# Fitting a minibinder to a SnoaL-like domain

The binder covers a varied surface on its target, a SnoaL-like domain-containing protein from Actinomycetota: a sheet bearing hydrophobic and charged side chains, the adjoining loops, and parts of nearby helices.

Target sequence: MDRQQLSQWVADYERAWRTAGVTALADLFTPDATYRQSPYAEPVAGPPSIGRMWDDERSGPDEVFTMTADIVAVEEDTAVVRVEVRYGNPVEERWRDLWVIRFAADGRCREFEEWPFSPPSSR

Starting binder, 89 residues: RHRRGFEVVPDDELDERVRAYVERQADLSPRAVEIIAEALLDMEDDISPRQAFYAAAALAEFKGRLSGGLARLLELSREAARRSEELRQ

In silico complex, binder last:
Amino acid sequence: MDRQQLSQWVADYERAWRTAGVTALADLFTPDATYRQSPYAEPVAGPPSIGRMWDDERSGPDEVFTMTADIVAVEEDTAVVRVEVRYGNPVEERWRDLWVIRFAADGRCREFEEWPFSPPSSR
Amino acid sequence: RHRRGFEVVPDDELDERVRAYVERQADLSPRAVEIIAEALLDMEDDISPRQAFYAAAALAEFKGRLSGGLARLLELSREAARRSEELRQ
């Protein structure tokens, strides 16, 4: 895995998230892939279950957000990507996410782990 | 992507969750662990004290595999946790 391949995978992830349905997930994830929404979360396994989780979480095609990704590093099969998602126009909510991604030899993700952070919402 | 931070873990479950996390990541190289720790430090301004505590706990078990960068993250996270506890009392 190199940085260009990782950049393409991240772009494909965003495109899949913005696209109705879940048919692209088999191109992104191995059949036995695990997906954790935080380092302590129970995993969701495999594209069908990941797809159901995505459908539960996406707010619909009219949701306004931007996603930017900063590739921190690729170390062998492990990738670290810093992601920022901004909801609303004007921006109402900001999330920063660190992705730790483990790839299979064929370039699909076999382990996806988020470290989700938000700004403090109250004072 | 959905709008939630770290799940809240009861204090008496945290050690088990951290151990399981470290075992799952046992084949990460020391360099990969350092890269993750440094990336988390760069996000420090966006981390609440509670999130910092849980991030530090996740990384504490890499102690035998870690560099000074992660030691700094652990110290900052312990300080953040102490400050958060003082404010709640």

All structures and binding effects here are computed, and would need experiments to confirm them. Each variant is built from, and compared with, the best design so far, called the working design. Edits are always to the binder.

## The helices and loops facing the target's sheet

Problem: What follows from lysine in place of Tyr21 in helix 1, with phenylalanine in place of Ala39 in helix 2?

Solution: Predicted affinity decreases sharply, and the binder can no longer be placed reliably. Tyr21 normally lies against target Pro39 and Trp115 and hydrogen-bonds to Glu113, while Ala39 fits against target Val72 and Leu98. Either the lost ring or the added bulk could be responsible.

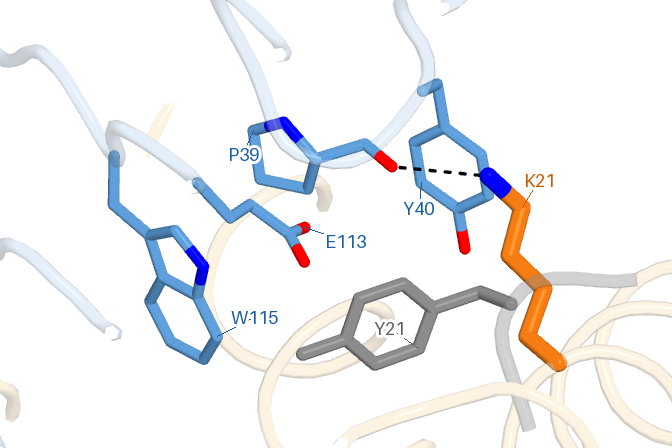
Lysine (orange) in place of Tyr21 (gray), with target Pro39, Tyr40, Glu113 and Trp115 in blue. Dashes in these pictures mark polar contacts in a single prediction; the text goes by what most predictions agree on, which may be fewer bonds.

Problem: How does the binder fare with lysine in place of Arg4 in its N-terminal loop and glutamate in place of Arg24 in helix 1?

Solution: It is a far poorer predicted binder, of uncertain placement. In the working design, Arg4 pairs with target Glu57, and Arg24 with target Glu111 and Glu113. Lysine preserves the charge whereas glutamate reverses it, so repulsion at position 24 is plausible, though not tested alone.

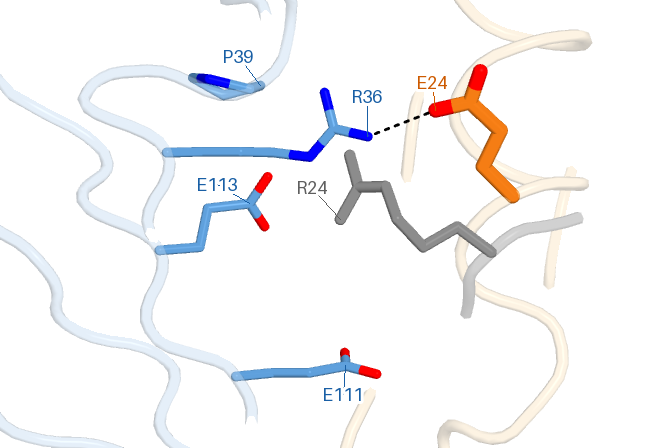
Glutamate in place of Arg24, with target Arg36, Pro39, Glu111 and Glu113.

Problem: What about valine in place of Phe6 in the N-terminal loop, plus arginine in place of Ala39?

Solution: The calculation strongly disfavors the pair and finds no dependable binding arrangement. Valine may be too small to replace a ring that meets target Pro39, Trp115 and Phe117. Arginine may also be too long and polar for the spot beside target Val72 and Leu98.

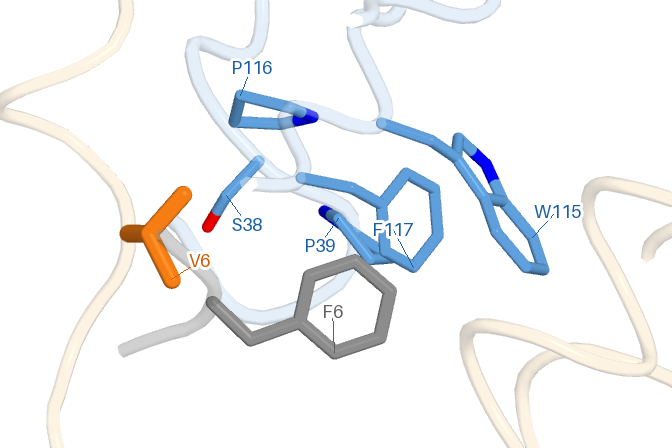
Valine in place of Phe6, with target Pro39, Trp115 and Phe117.

Problem: What does tyrosine in place of Asp27 do in the loop after helix 1?

Solution: This edit alone is predicted to impair binding severely. Asp27 forms a salt bridge with target Arg102, which a bulky, neutral ring cannot reproduce. That loss may explain the result, but the new complex is too uncertain to inspect.

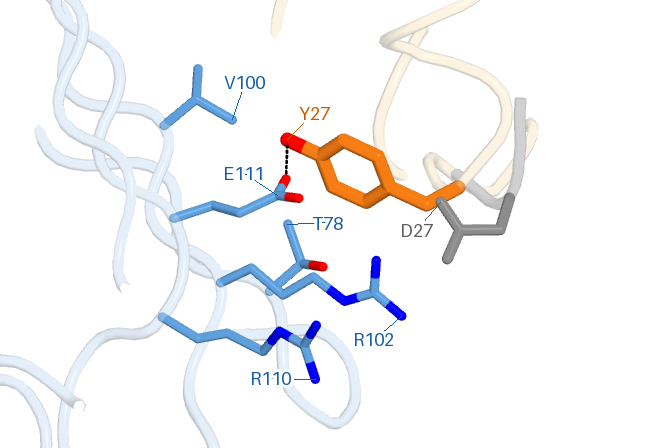
Tyrosine in place of Asp27, with target Val100, Arg102 and Glu111.

Problem: What comes of proline in place of Arg1 at the N-terminus, with arginine in place of Gln25 in helix 1?

Solution: Predicted affinity increases, and both edits enter the working design. Pro1 keeps the contact with target Trp17, adds Phe65, Met67 and Val85, and hydrogen-bonds through its backbone to target Tyr87. Arg25 trades glutamine's hydrogen bonds to target Arg102 and Glu113 for salt bridges with Glu111 and Glu113, despite the positive Arg102 nearby. Hydrophobic fit and charge pairing may both contribute.

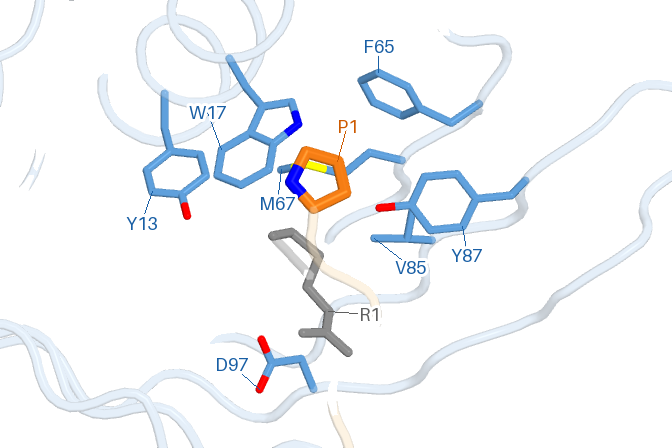
Proline in place of Arg1, with target Trp17, Phe65, Met67, Val85 and Tyr87.

Problem: How does helix 2 take glutamate in place of Met43?

Solution: Predicted binding is about the same, so Met43 stays. Methionine rests against target Arg82, Arg96, Asp97 and Phe117. Glutamate still meets Phe117 and forms salt bridges with those arginines, apparently an even exchange of packing for charge pairing.

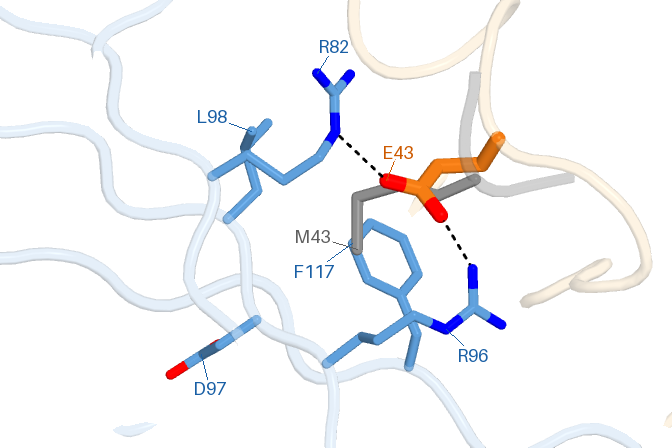
Glutamate in place of Met43, with target Arg82, Arg96 and Phe117.

## The target loops around Tyr40 and Ser118

Problem: What is the effect of proline in place of Glu7 in the N-terminal loop?

Solution: Predicted affinity hardly moves, and the edit is not kept. Glu7 hydrogen-bonds to target Ser38 and touches Tyr40, whereas proline only grazes Ser38. New links from binder Arg3 to target Ser59 and binder Arg4 to target Glu57 may compensate.

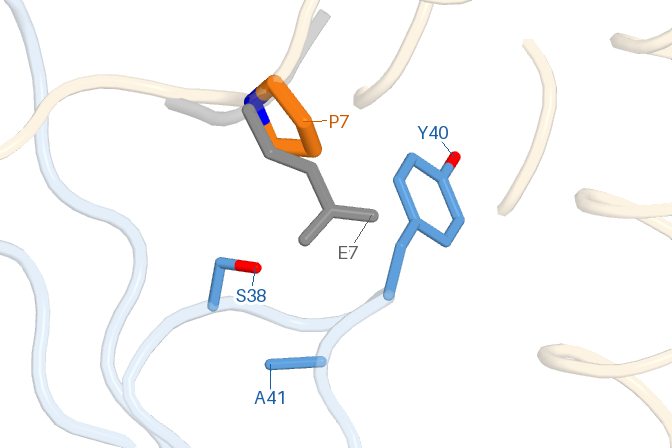
Proline in place of Glu7, with target Ser38, Tyr40 and Ala41.

Problem: What happens with glutamate in place of Ser48, in the loop before helix 3?

Solution: The variant is predicted to bind better and becomes the working design. Serine scarcely reaches target Phe117, while Glu48 settles against target Ser118 and makes a main-chain hydrogen bond with it. Glu48 forms no salt bridge, so the benefit may come from how the loop sits.

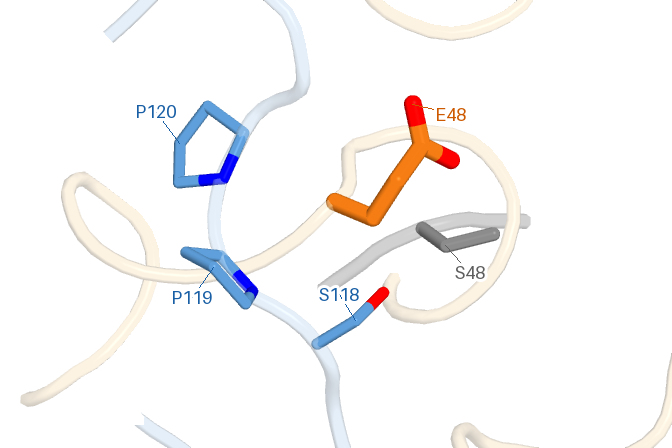
Glutamate in place of Ser48, with target Ser118, Pro119 and Pro120.

Problem: What results from leucine in place of Gly5 in the N-terminal loop and threonine in place of Arg17 in helix 1?

Solution: This is a poorer predicted binder. Leu5 makes firmer contact with target Trp95 than glycine does, but Thr17 lacks arginine's hydrogen bond to the backbone of target Tyr40. Binder His2 also loses target Trp17 and Glu57, suggesting a shifted loop. Either edit could carry the cost.

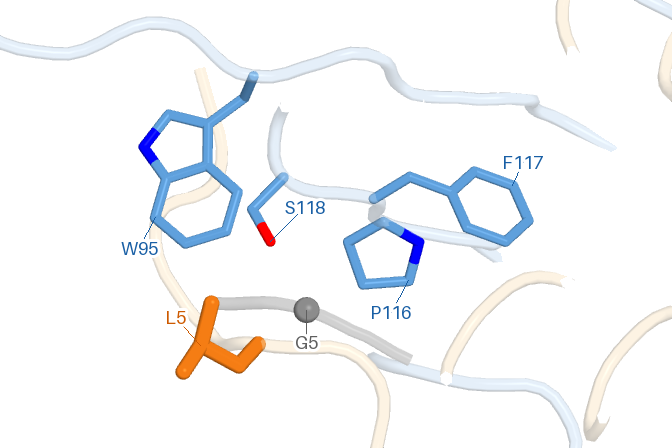
Leucine in place of Gly5, with target Trp95, Pro116, Phe117 and Ser118.

Problem: How do isoleucine in place of Glu7 and, in helix 2, alanine in place of Pro30 work together?

Solution: They are favored by the calculation, and both are carried forward. Where Glu7 hydrogen-bonds to target Ser38, Ile7 uses its backbone to bond with Ser38 and the main chain of target Gln37, and leans on target Ala41. Position 30 has no lasting target contact before or after, although an effect on the helix cannot be excluded.

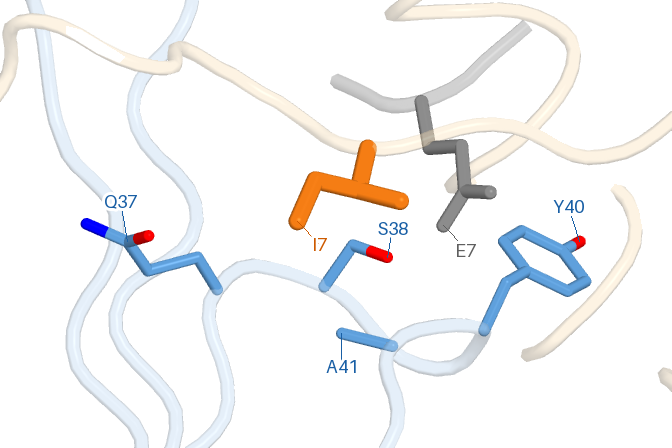
Isoleucine in place of Glu7, with target Gln37, Ser38, Tyr40 and Ala41.

## The patch around target Pro39, Trp115 and Phe117

Problem: What does leucine in place of Ala55 do in helix 3?

Solution: Predicted affinity decreases. Alanine sits against target Trp115 and Phe117; leucine keeps Trp115 and reaches Pro39 and Tyr40 but leaves Phe117. Binder Phe6 loses target Ser38, and binder Leu14 loses target Tyr40, so the larger side chain may displace its neighbors.

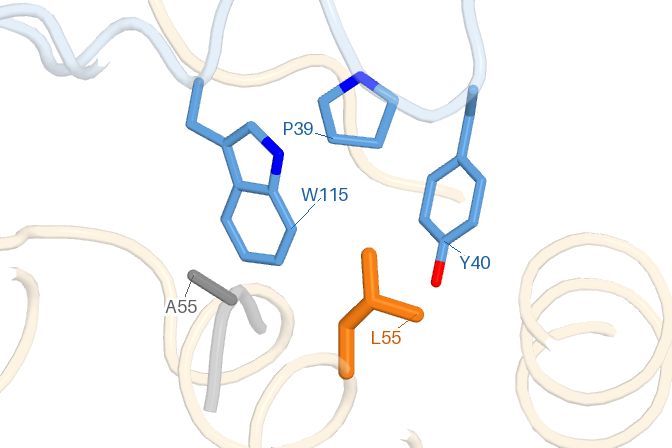
Leucine in place of Ala55, with the old binder overlaid on the new pose, beside target Pro39, Tyr40 and Trp115.

Problem: What about phenylalanine in place of Tyr21, with tryptophan in place of Asp46 in the loop after helix 2?

Solution: The variant is predicted to bind much worse. Phe21 lies against target Pro39 and Trp115 but lacks the hydroxyl that bonds to target Glu113. Asp46 touches target Arg96, whereas Trp46 spreads across target Arg94 to Arg96 and Phe117 to Pro119. Broader contact is evidently no guarantee: the lost hydrogen bond, the new bulk or both may be costly.

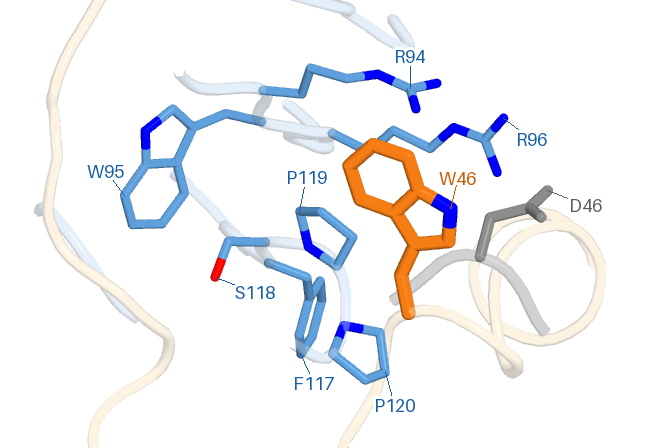
Tryptophan in place of Asp46, with target Arg94, Trp95, Arg96, Phe117 and Pro119.

Problem: How does proline in place of Ile7 combine with leucine in place of Ala55?

Solution: The combination is disfavored by the calculation. Pro7 touches target Ser38, Pro39 and Tyr40 but gives up isoleucine's backbone bonds to target Gln37 and Ser38. Leu55 again leaves target Phe117, and proline does not rescue that edit.

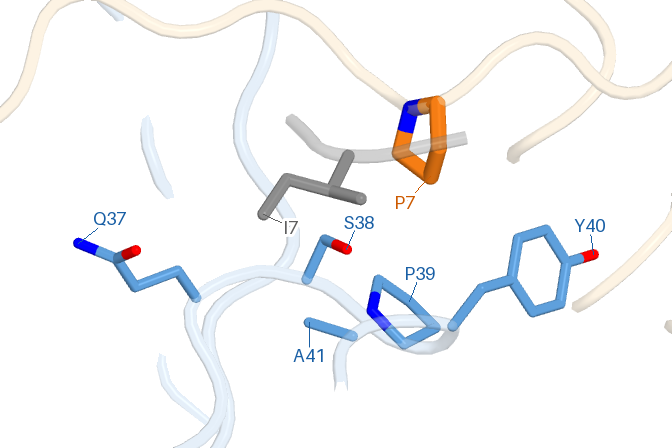
Proline in place of Ile7, with target Gln37, Ser38, Pro39 and Tyr40.

Problem: What does proline in place of Ile7 do by itself?

Solution: It is predicted to impair binding. Proline rests on target Ser38 and Tyr40, but the backbone bonds to target Gln37 and Ser38 disappear, consistent with its constrained ring and missing amide hydrogen. Glu7 has no main-chain pairing with Gln37 to lose, which may be why proline is neutral in the earlier comparison.

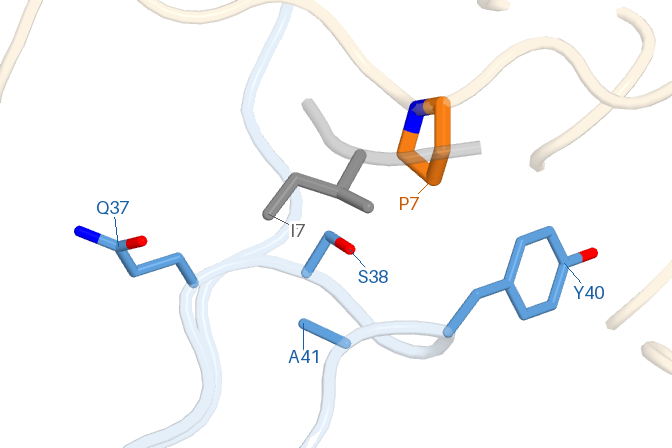
Proline in place of Ile7, with target Gln37, Ser38, Tyr40 and Ala41.

## The binder's loops and neighboring helices

Problem: What follows from phenylalanine in place of Val18 in helix 1, with methionine in place of Glu48?

Solution: Predicted affinity decreases greatly. Val18 nestles against target Tyr40, which the larger Phe18 only brushes. Met48 meets target Phe117 but forfeits the main-chain bond to target Ser118. Each edit disturbs contact with a target loop, and their shares cannot be separated.

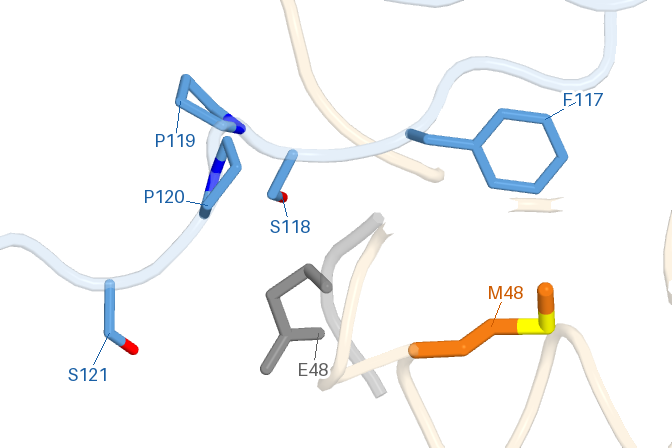
Methionine in place of Glu48, with target Phe117, Ser118 and Pro119.

Problem: How does the binder respond to arginine in place of Pro1 and glutamine in place of Met43?

Solution: It is predicted to bind worse. Arg1 retains target Trp17 and gains Tyr87 and a salt bridge with Glu63, but loses proline's contact with target Trp54 and backbone bond to Gln37. Gln43 hydrogen-bonds to target Arg82 while leaving Arg96. The new polar contacts apparently do not repay these losses.

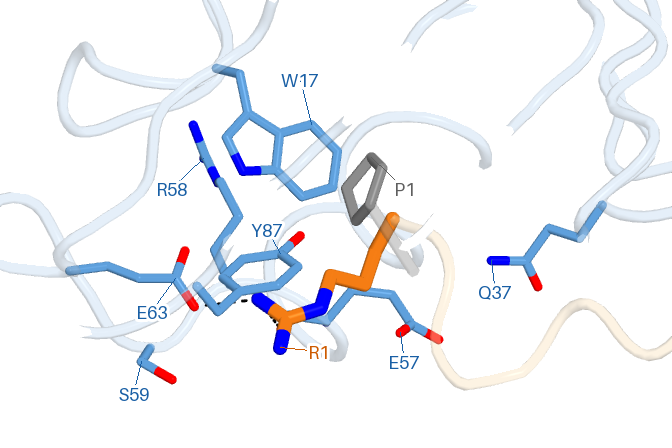
Arginine in place of Pro1, with target Trp17, Gln37, Glu63 and Tyr87.

Problem: What is the effect of valine in place of Ala56 in helix 3?

Solution: Predicted binding is essentially unchanged, and Ala56 stays. Neither side chain makes sustained contact with the target, probably explaining why extra bulk is tolerated here, unlike at neighboring position 55.

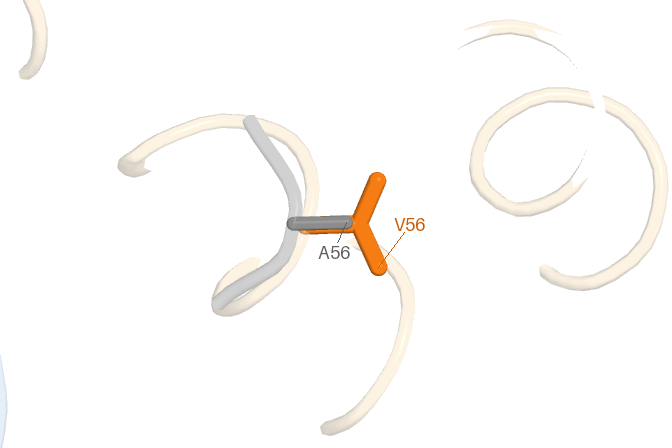
Valine in place of Ala56, with no target residue near enough to draw.

Problem: What comes of arginine in place of His2 near the N-terminus, with proline in place of Tyr54 in helix 3?

Solution: The calculation heavily disfavors this variant. His2 is nested among target Trp17, Val85, Tyr87, Trp95, Asp97 and Pro116, whereas arginine bonds to target Gln37 and Glu114 instead. Pro54 loses tyrosine's backbone hydrogen bond and most of its contact with target Tyr40, and may distort the helix. Either change could account for the drop.

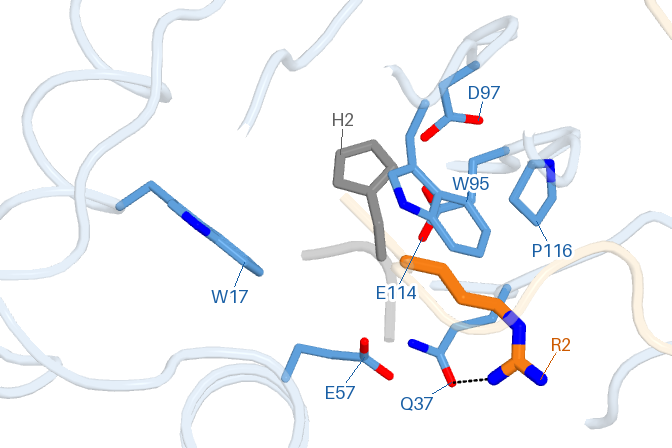
Arginine in place of His2, with target Trp17, Gln37, Trp95, Asp97 and Glu114.

## The interface as a whole

The best design overall has proline in place of Arg1, isoleucine in place of Glu7, arginine in place of Gln25, alanine in place of Pro30 and glutamate in place of Ser48. It is a far better predicted binder than the start, and its interface is modelled with confidence.

Final sequence: PHRRGFIVVPDDELDERVRAYVERRADLSARAVEIIAEALLDMEDDIEPRQAFYAAAALAEFKGRLSGGLARLLELSREAARRSEELRQ

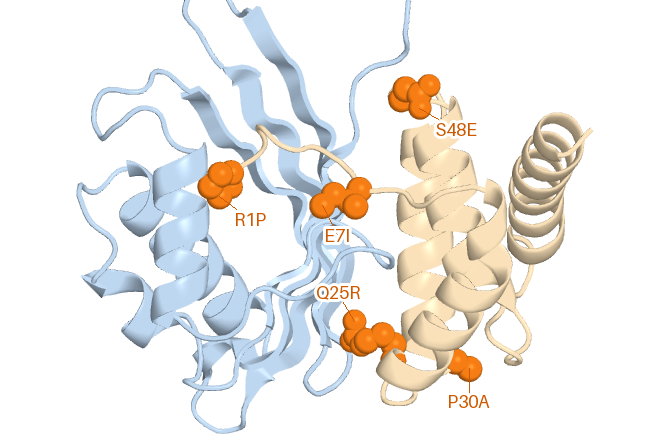
The whole final complex, with the target pale blue, the binder pale orange and side chains that differ from the start as orange spheres.

Against this target, the predictions favor an N-terminal loop with compact rings, Pro1 and His2, beside target Trp17, and an aromatic Phe6 over target Pro39, Trp115 and Phe117. They also favor residues that allow main-chain pairing: Ile7 with target Gln37, and Glu48 with target Ser118.

Along the sheet, the favored design matches charges. Binder Arg24 and Arg25 face the acidic patch of target Glu111 and Glu113, binder Tyr21 offers Glu113 a hydroxyl, and binder Asp27 pairs with target Arg102. Small side chains at binder positions 39 and 55 suit the hydrophobic surfaces, while position 43 accepts methionine or glutamate. Of these preferences, those at positions 7, 27, 43, 48 and 55 have support from single edits; the others rest on paired ones.

The predictions argue against replacing Asp27 with a neutral aromatic, enlarging Ala55 to leucine, or interrupting the backbone bonds of Ile7 with proline. More tentatively, they discourage bulk at positions 39 and 46, a negative charge at 24 and proline at 54.